Editing an antibody Fv against the molybdopterin synthase sulfur carrier subunit

The target was the molybdopterin synthase sulfur carrier subunit from Pseudomonadota: MAKVVFTSGFARRYTGGVREFEVEAKNLRGVLKAMDALFPGLGAHLEEETTVAINGEYHETGYFQPVPPGAEVFFIPRIEGG

The starting Fv was: VH: QVQLVQSGAEVKKPGSSVKVSCKASGGTSNEYYISWVRQAPGQGLEWMGWIFLKGGIPNYAQKFQGRVIITADESSNTAYMELNSLKSEDTAVYYCAKHYGEDDDDDDDDDDDPKVIWGQGTMVTVSS VL: DIVLTQTPLSLPVSLGDQASISCRSSQSILDSNGYTSLHWYLQKPGQSPKLLIYKASNRASGVPDRFSGSGSGTDFTLKISRVEAEDLGVYFCSQTDNNNRQTFGAGTKLELK

The predicted pose of the binder on its target:
Amino acid sequence: MAKVVFTSGFARRYTGGVREFEVEAKNLRGVLKAMDALFPGLGAHLEEETTVAINGEYHETGYFQPVPPGAEVFFIPRIEGG
Amino acid sequence: QVQLVQSGAEVKKPGSSVKVSCKASGGTSNEYYISWVRQAPGQGLEWMGWIFLKGGIPNYAQKFQGRVIITADESSNTAYMELNSLKSEDTAVYYCAKHYGEDDDDDDDDDDDPKVIWGQGTMVTVSS
Amino acid sequence: DIVLTQTPLSLPVSLGDQASISCRSSQSILDSNGYTSLHWYLQKPGQSPKLLIYKASNRASGVPDRFSGSGSGTDFTLKISRVEAEDLGVYFCSQTDNNNRQTFGAGTKLELK
Repeated sequence: MAKVVFTSGFARRYTGGVREFEVEAKNLRGVLKAMDALFPGLGAHLEEETTVAINGEYHETGYFQPVPPGAEVFFIPRIEGG
Repeated sequence: QVQLVQSGAEVKKPGSSVKVSCKASGGTSNEYYISWVRQAPGQGLEWMGWIFLKGGIPNYAQKFQGRVIITADESSNTAYMELNSLKSEDTAVYYCAKHYGEDDDDDDDDDDDPKVIWGQGTMVTVSS
Repeated sequence: DIVLTQTPLSLPVSLGDQASISCRSSQSILDSNGYTSLHWYLQKPGQSPKLLIYKASNRASGVPDRFSGSGSGTDFTLKISRVEAEDLGVYFCSQTDNNNRQTFGAGTKLELK
């Protein structure tokens, strides 16, 4: 199980304000699929609008990154301007 | 309304470290980025890294990886930048800047919201 | 890292002139959403940088309409239709990537002849 965490603003936009989810996934692609199953279209928004921290470390390889059991997966929005 | 206030100027010896603070006030959220940018006298701007204040997760420019530590205190809306093993080349004004994420509501008609807010800068002088 | 090359490095003008400043990136700077994350700042002497244009062509709040930005891919331009004294200073382009990493151009000094 992995703990998926969103910012308050992202959650308000896409998940009805729910910030935390537990999902069964072995990698970031599995997390995106799980979230897309709960909220259709959310997987694409995550790929396009966020960067991701897994256990407090940012990852550049995108959705193929391994997600260790019990990991926290924190989706943080990209900077809008400046 | 929202302001960034940085700690005061510092004079340091080579080989030492400096820690600069950046306090955001006037806002209602800790879901934002603080970036650190420096400017040597007469030179351009050089990005050092950023931190997302909530959760305290930093990202560093490759040039500074291993020498810079960026941290945050969510409860006080304050970010810190520590630069180690100082050299004379590190003499610069160090700026913090607050950035907003794309999860902000851009559908509002209020175009007055800033996209980025800069601190006043902190002069760090490294001399023997 | 993406390198931003500004030209010219110094741009002497008379008040009322049109001014044009170029920024070229070492690679295309389209983000995954198709937006161009290139920005323009003005820094006046003794002051912090101030955002003028974000995402190539959007004026920041309070920026006069005599400032305009254009371009895509690797070639970007900032134009000032009628230079005023308050416009003098150093202009920087910058970009942000998909992980919010930034780079800056070297700057263009807009100064009186």

All structures and binding outcomes here are predictions, with no experimental measurements behind them. Numbering is sequential along each chain; binder residues are marked VH or VL, and unmarked residues belong to the target.

The starting design held the target's C-terminal tail, R78 to G82, between its two domains. CDR-H3 formed backbone hydrogen bonds with R78 and E80, while VL residues surrounded the terminal glycines. Nearby, VH F52 rested against the hydrophobic F74, I76 and P77, and VH E31 hydrogen-bonded to S8. This design was the first reference, the running best against which variants were compared.

1. VH G55->K, in CDR-H2, was predicted to be damaging. Where glycine had no lasting contact, lysine formed a salt bridge with E72 and leaned on F74. Packing against G9 and G82 was lost elsewhere, which may have outweighed those gains.

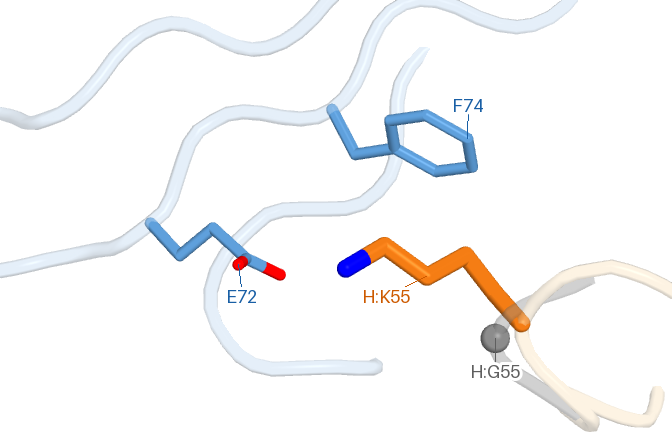
VH G55->K beside E72 and F74, with the old side chain gray, the new one orange and target residues blue. The close-ups each come from a single predicted structure, whose polar contacts are dashed; a bond that most other predictions lack is treated as absent in the text.

2. VH F52->E, also in CDR-H2, had a strongly negative predicted effect. The ring had covered T7, F74, I76 and P77, and with glutamate the complex could not be placed reliably. Burying a charge against this largely nonpolar patch was probably costly.

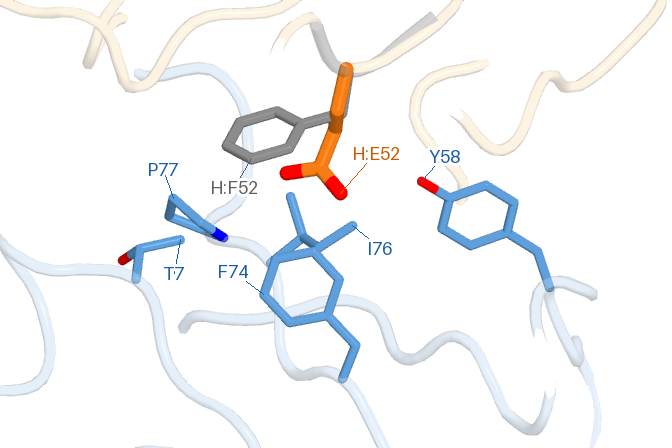
VH F52->E, overlaid on the earlier pose, with T7, Y58, F74, I76 and P77.

3. VL N33->R, in CDR-L1, was expected to help, and the variant became the reference. Arginine stayed against E48 but gave up a hydrogen bond to its backbone, while VH E31 gained a salt bridge with R19. A positive charge may have suited the acidic E48 region, despite the nearby R78.

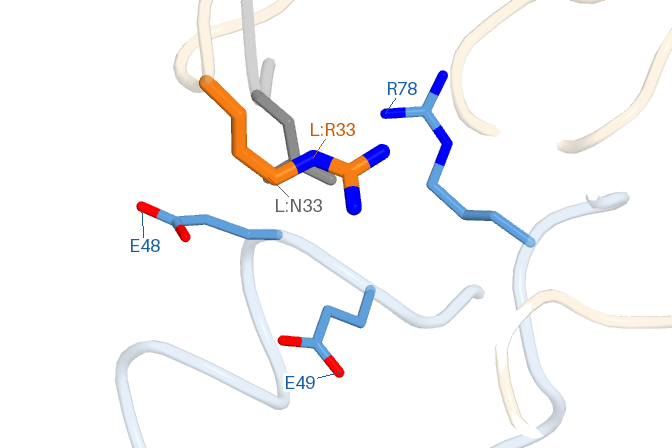
VL N33->R with E48, E49 and R78.

4. VL N99->G, in CDR-L3, was expected to hurt. Asparagine had hydrogen-bonded to T51, which glycine only grazed. Removing the polar side chain probably left this loop less well seated.

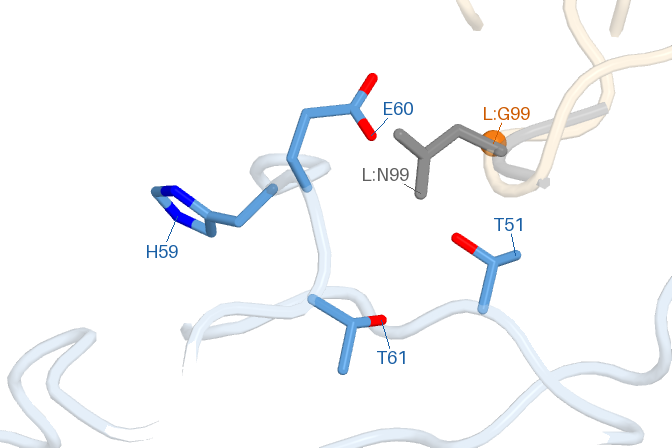
VL N99->G with T51, H59, E60 and T61.

5. For VL N98->Y/N99->G, the predicted effect was negative. Tyrosine replaced a hydrogen bond to R78 with packing, and glycine again lost the bond to T51. Since the glycine edit was unfavorable alone, this pair said little about tyrosine.

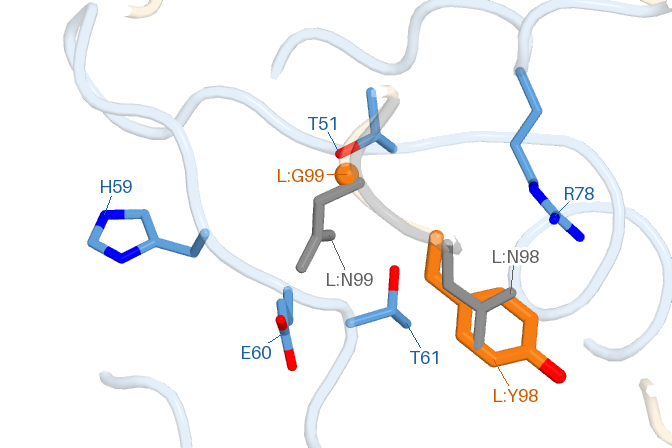
VL N98->Y/N99->G with T51, E60 and R78.

6. VL Y54->A/T96->S was predicted to be damaging. The framework alanine still met G81, but the CDR-L3 serine lost threonine's packing against I79. Smaller side chains may have loosened the fit around the tail, even though VL H39 gained a hydrogen bond to G82.

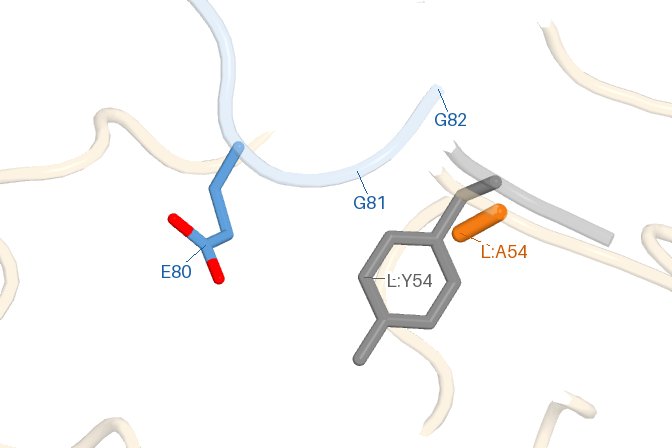
VL Y54->A with E80, G81 and G82.

7. VH Y33->L/E102->S was predicted to be advantageous, and both edits were carried forward. In CDR-H1, leucine kept the I79 contact while giving up I76 and P77. In CDR-H3, serine preserved the main-chain bonds to R13 and R78 and added hydrogen bonds to the backbones of E49 and R78. Meanwhile, E80 switched its salt bridge from VH K115 to VL K55. A small neutral donor plausibly fitted between E49 and E80 better than glutamate, though neither edit was tested alone.

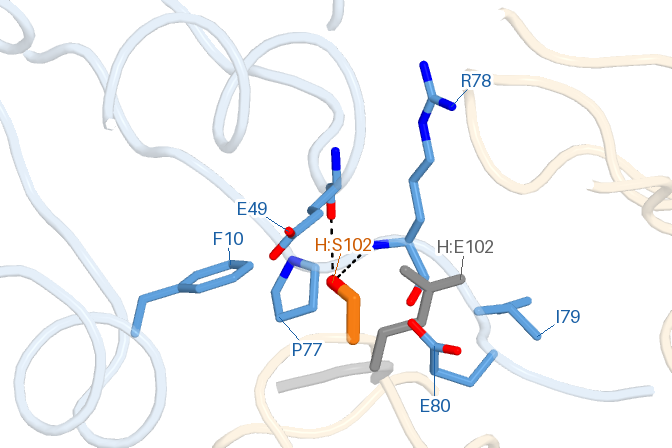
VH E102->S with E49, R78, I79 and E80.

8. VL S32->G was predicted to be tolerated, with no clear change, so the reference stayed. This CDR-L1 serine only brushed E48, and glycine was similarly peripheral, suggesting that little depended on the hydroxyl.

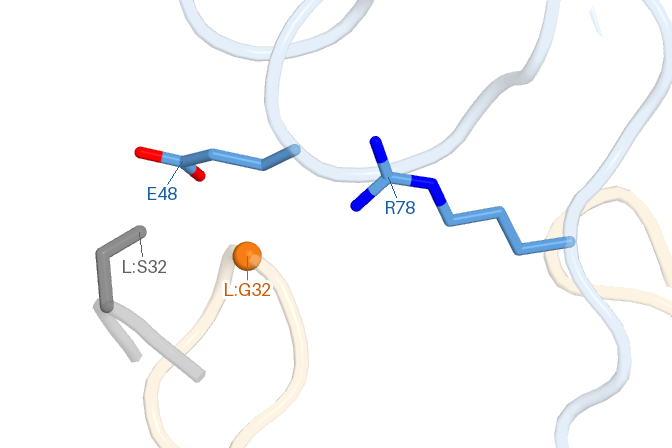
VL S32->G with E48 and R78, the old binder overlaid on the new pose.

9. VL N99->A was expected to hurt substantially. Alanine lost the hydrogen bond to T51 and the packing against E60, and VH S102 lost some contacts with E49 and R78. As alanine also failed to replace asparagine, the earlier glycine result probably reflected more than added flexibility.

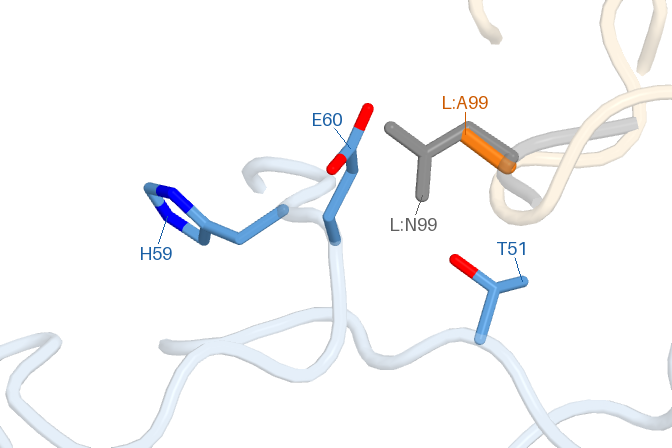
VL N99->A with T51, H59 and E60.

10. The predicted effect of VH G101->L with VL N98->Y/N99->G was negative. Leucine packed against P77, which the CDR-H3 glycine had only skimmed, and tyrosine lay against E48 and R78. However, both asparagines' hydrogen bonds, to R78 and T51, disappeared, as did the hold of VH S102 on E49. The new contacts apparently did not compensate.

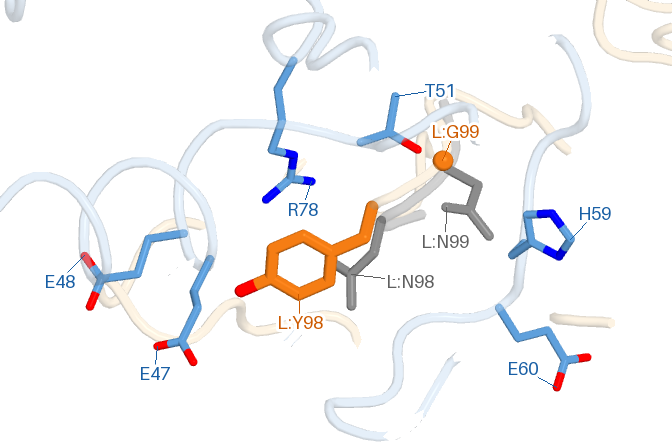
VL N98->Y/N99->G with E48, T51, E60 and R78.

11. VH G55->K/P58->A with VL N98->Y had a positive predicted effect and became the reference. Lysine again engaged E72 and F74, alanine scarcely reached Y58, like the proline before it, and tyrosine traded hydrogen bonds for packing against R78. VL N99 was retained but lost its T51 bond. Because lysine alone had been unfavorable on the starting design, context evidently mattered. Removing proline might have relaxed CDR-H2, but the contacts did not reveal which edit was responsible.

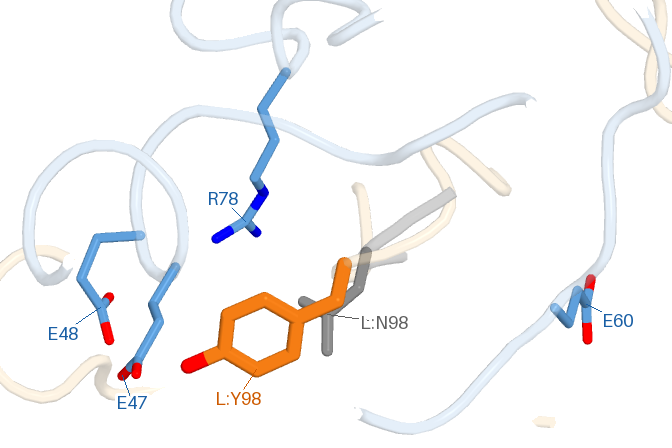
VL N98->Y with E47, E48, E60 and R78.

12. VH D103->P with VL K55->Y was predicted to be severely damaging. The CDR-H3 aspartate had hydrogen-bonded to T7 and nestled against G9, F10 and P77; proline met only R13, and neighboring VH S102 lost contacts too. In CDR-L2, tyrosine still touched E80 but could not replace lysine's salt bridge. A distorted loop and the lost charge pair could both have contributed.

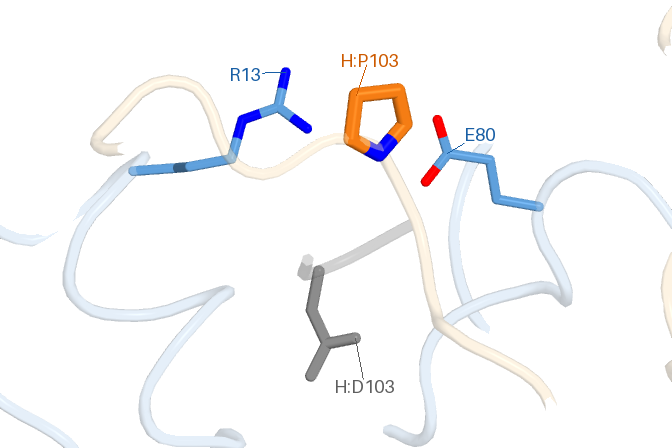
VH D103->P with R13 and E80, the old binder overlaid on the new pose.

13. VH I57->Y/G101->Y/S102->Y was expected to hurt. In CDR-H2, VH Y57 gained a hydrogen bond to E72 but left I76, while VH Y101 packed along I76, P77 and I79. VH Y102 kept the backbone pairing with R78 but lost serine's other hydrogen bonds. The rings may have crowded their neighbors, since VH L33, VH F52 and VH D103 all lost contacts.

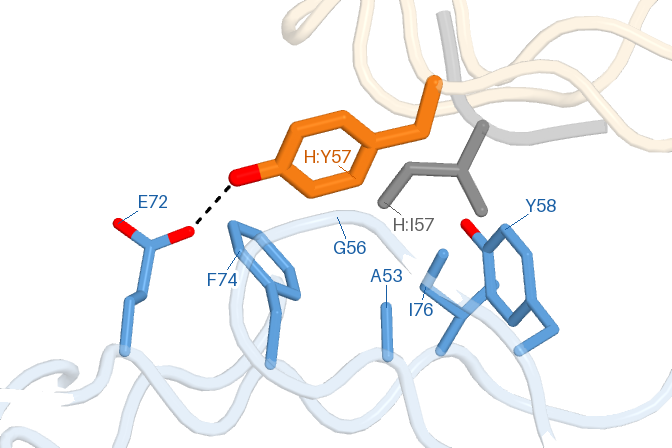
VH I57->Y with A53, G56, Y58, E72, F74 and I76.

14. For VH E31->S with VL Y98->K/N100->T, the predicted effect was strongly negative. In CDR-H1, serine lost all of glutamate's contacts, including the S8 hydrogen bonds and R19 salt bridge. In CDR-L3, lysine stayed against R78 and bonded to the T50 backbone, while threonine kept I79 but let go of P77 and R78. The missing polar anchors were a plausible cause, although their separate costs were unknown.

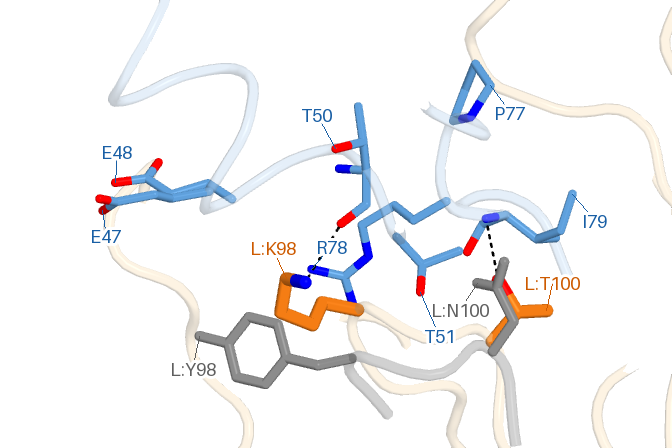
VL Y98->K/N100->T with T50, P77, R78 and I79.

15. VH D105->N, in CDR-H3, was predicted to be tolerated but brought no clear gain and was not kept. The salt bridge with R12 gave way to a glancing contact with R13, suggesting that this charge pair contributed little.

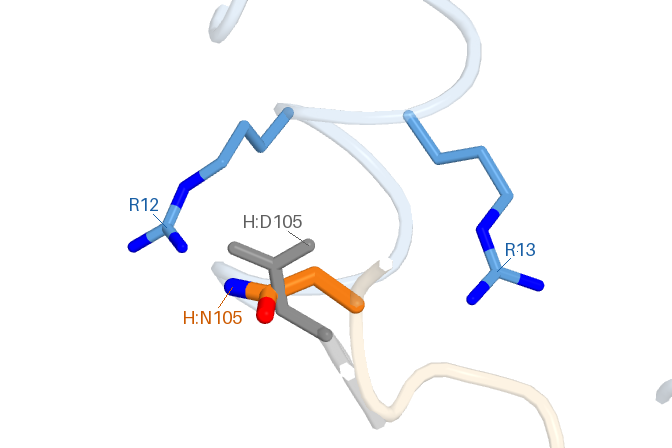
VH D105->N with R12 and R13.

The best design overall was variant 11, carrying VH Y33->L/G55->K/P58->A/E102->S and VL N33->R/N98->Y. Its interface was modelled with confidence, and it was predicted to be far better than the start.

Its sequence was: VH: QVQLVQSGAEVKKPGSSVKVSCKASGGTSNEYLISWVRQAPGQGLEWMGWIFLKKGIANYAQKFQGRVIITADESSNTAYMELNSLKSEDTAVYYCAKHYGSDDDDDDDDDDDPKVIWGQGTMVTVSS VL: DIVLTQTPLSLPVSLGDQASISCRSSQSILDSRGYTSLHWYLQKPGQSPKLLIYKASNRASGVPDRFSGSGSGTDFTLKISRVEAEDLGVYFCSQTDYNNRQTFGAGTKLELK

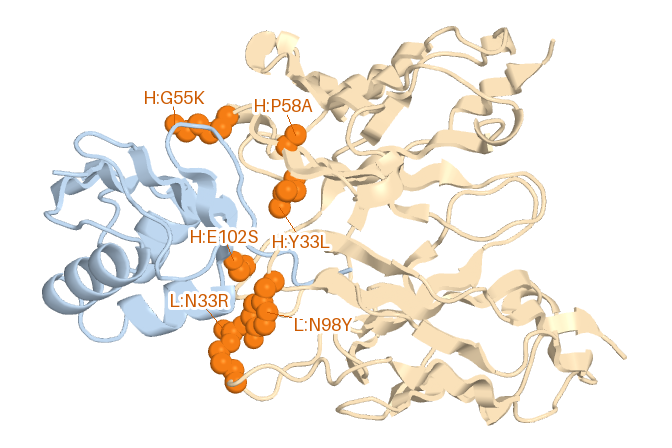
The final complex, with the target pale blue, the binder pale orange and side chains that differ from the start as orange spheres.

The predictions favored a binder that enclosed the target's tail and covered the adjacent hydrophobic patch. On that patch, this meant an aromatic VH F52 supported by aliphatic VH I57. Along the tail, the best design combined small, polar VH S102 near E49 and R78, VL Y98 against R78, VH L33 and the amide of VL N100 at I79, and basic VL R33 and VL K55 paired with E80. Acidic VH E31 and VH D103 anchored the region around T7 and S8. Asparagine was preferred at VL N99, which finally contacted Y58 and E60 rather than T51.

Single edits supported VH F52, VL R33 and VL N99 most directly; the other preferences were inferred from combinations. The predictions disfavored an acid in place of VH F52, truncation of VL N99, and combinations that put proline or bulky side chains at VH positions 101 to 103. They generally favored preserving the polar anchors over adding packing at their expense.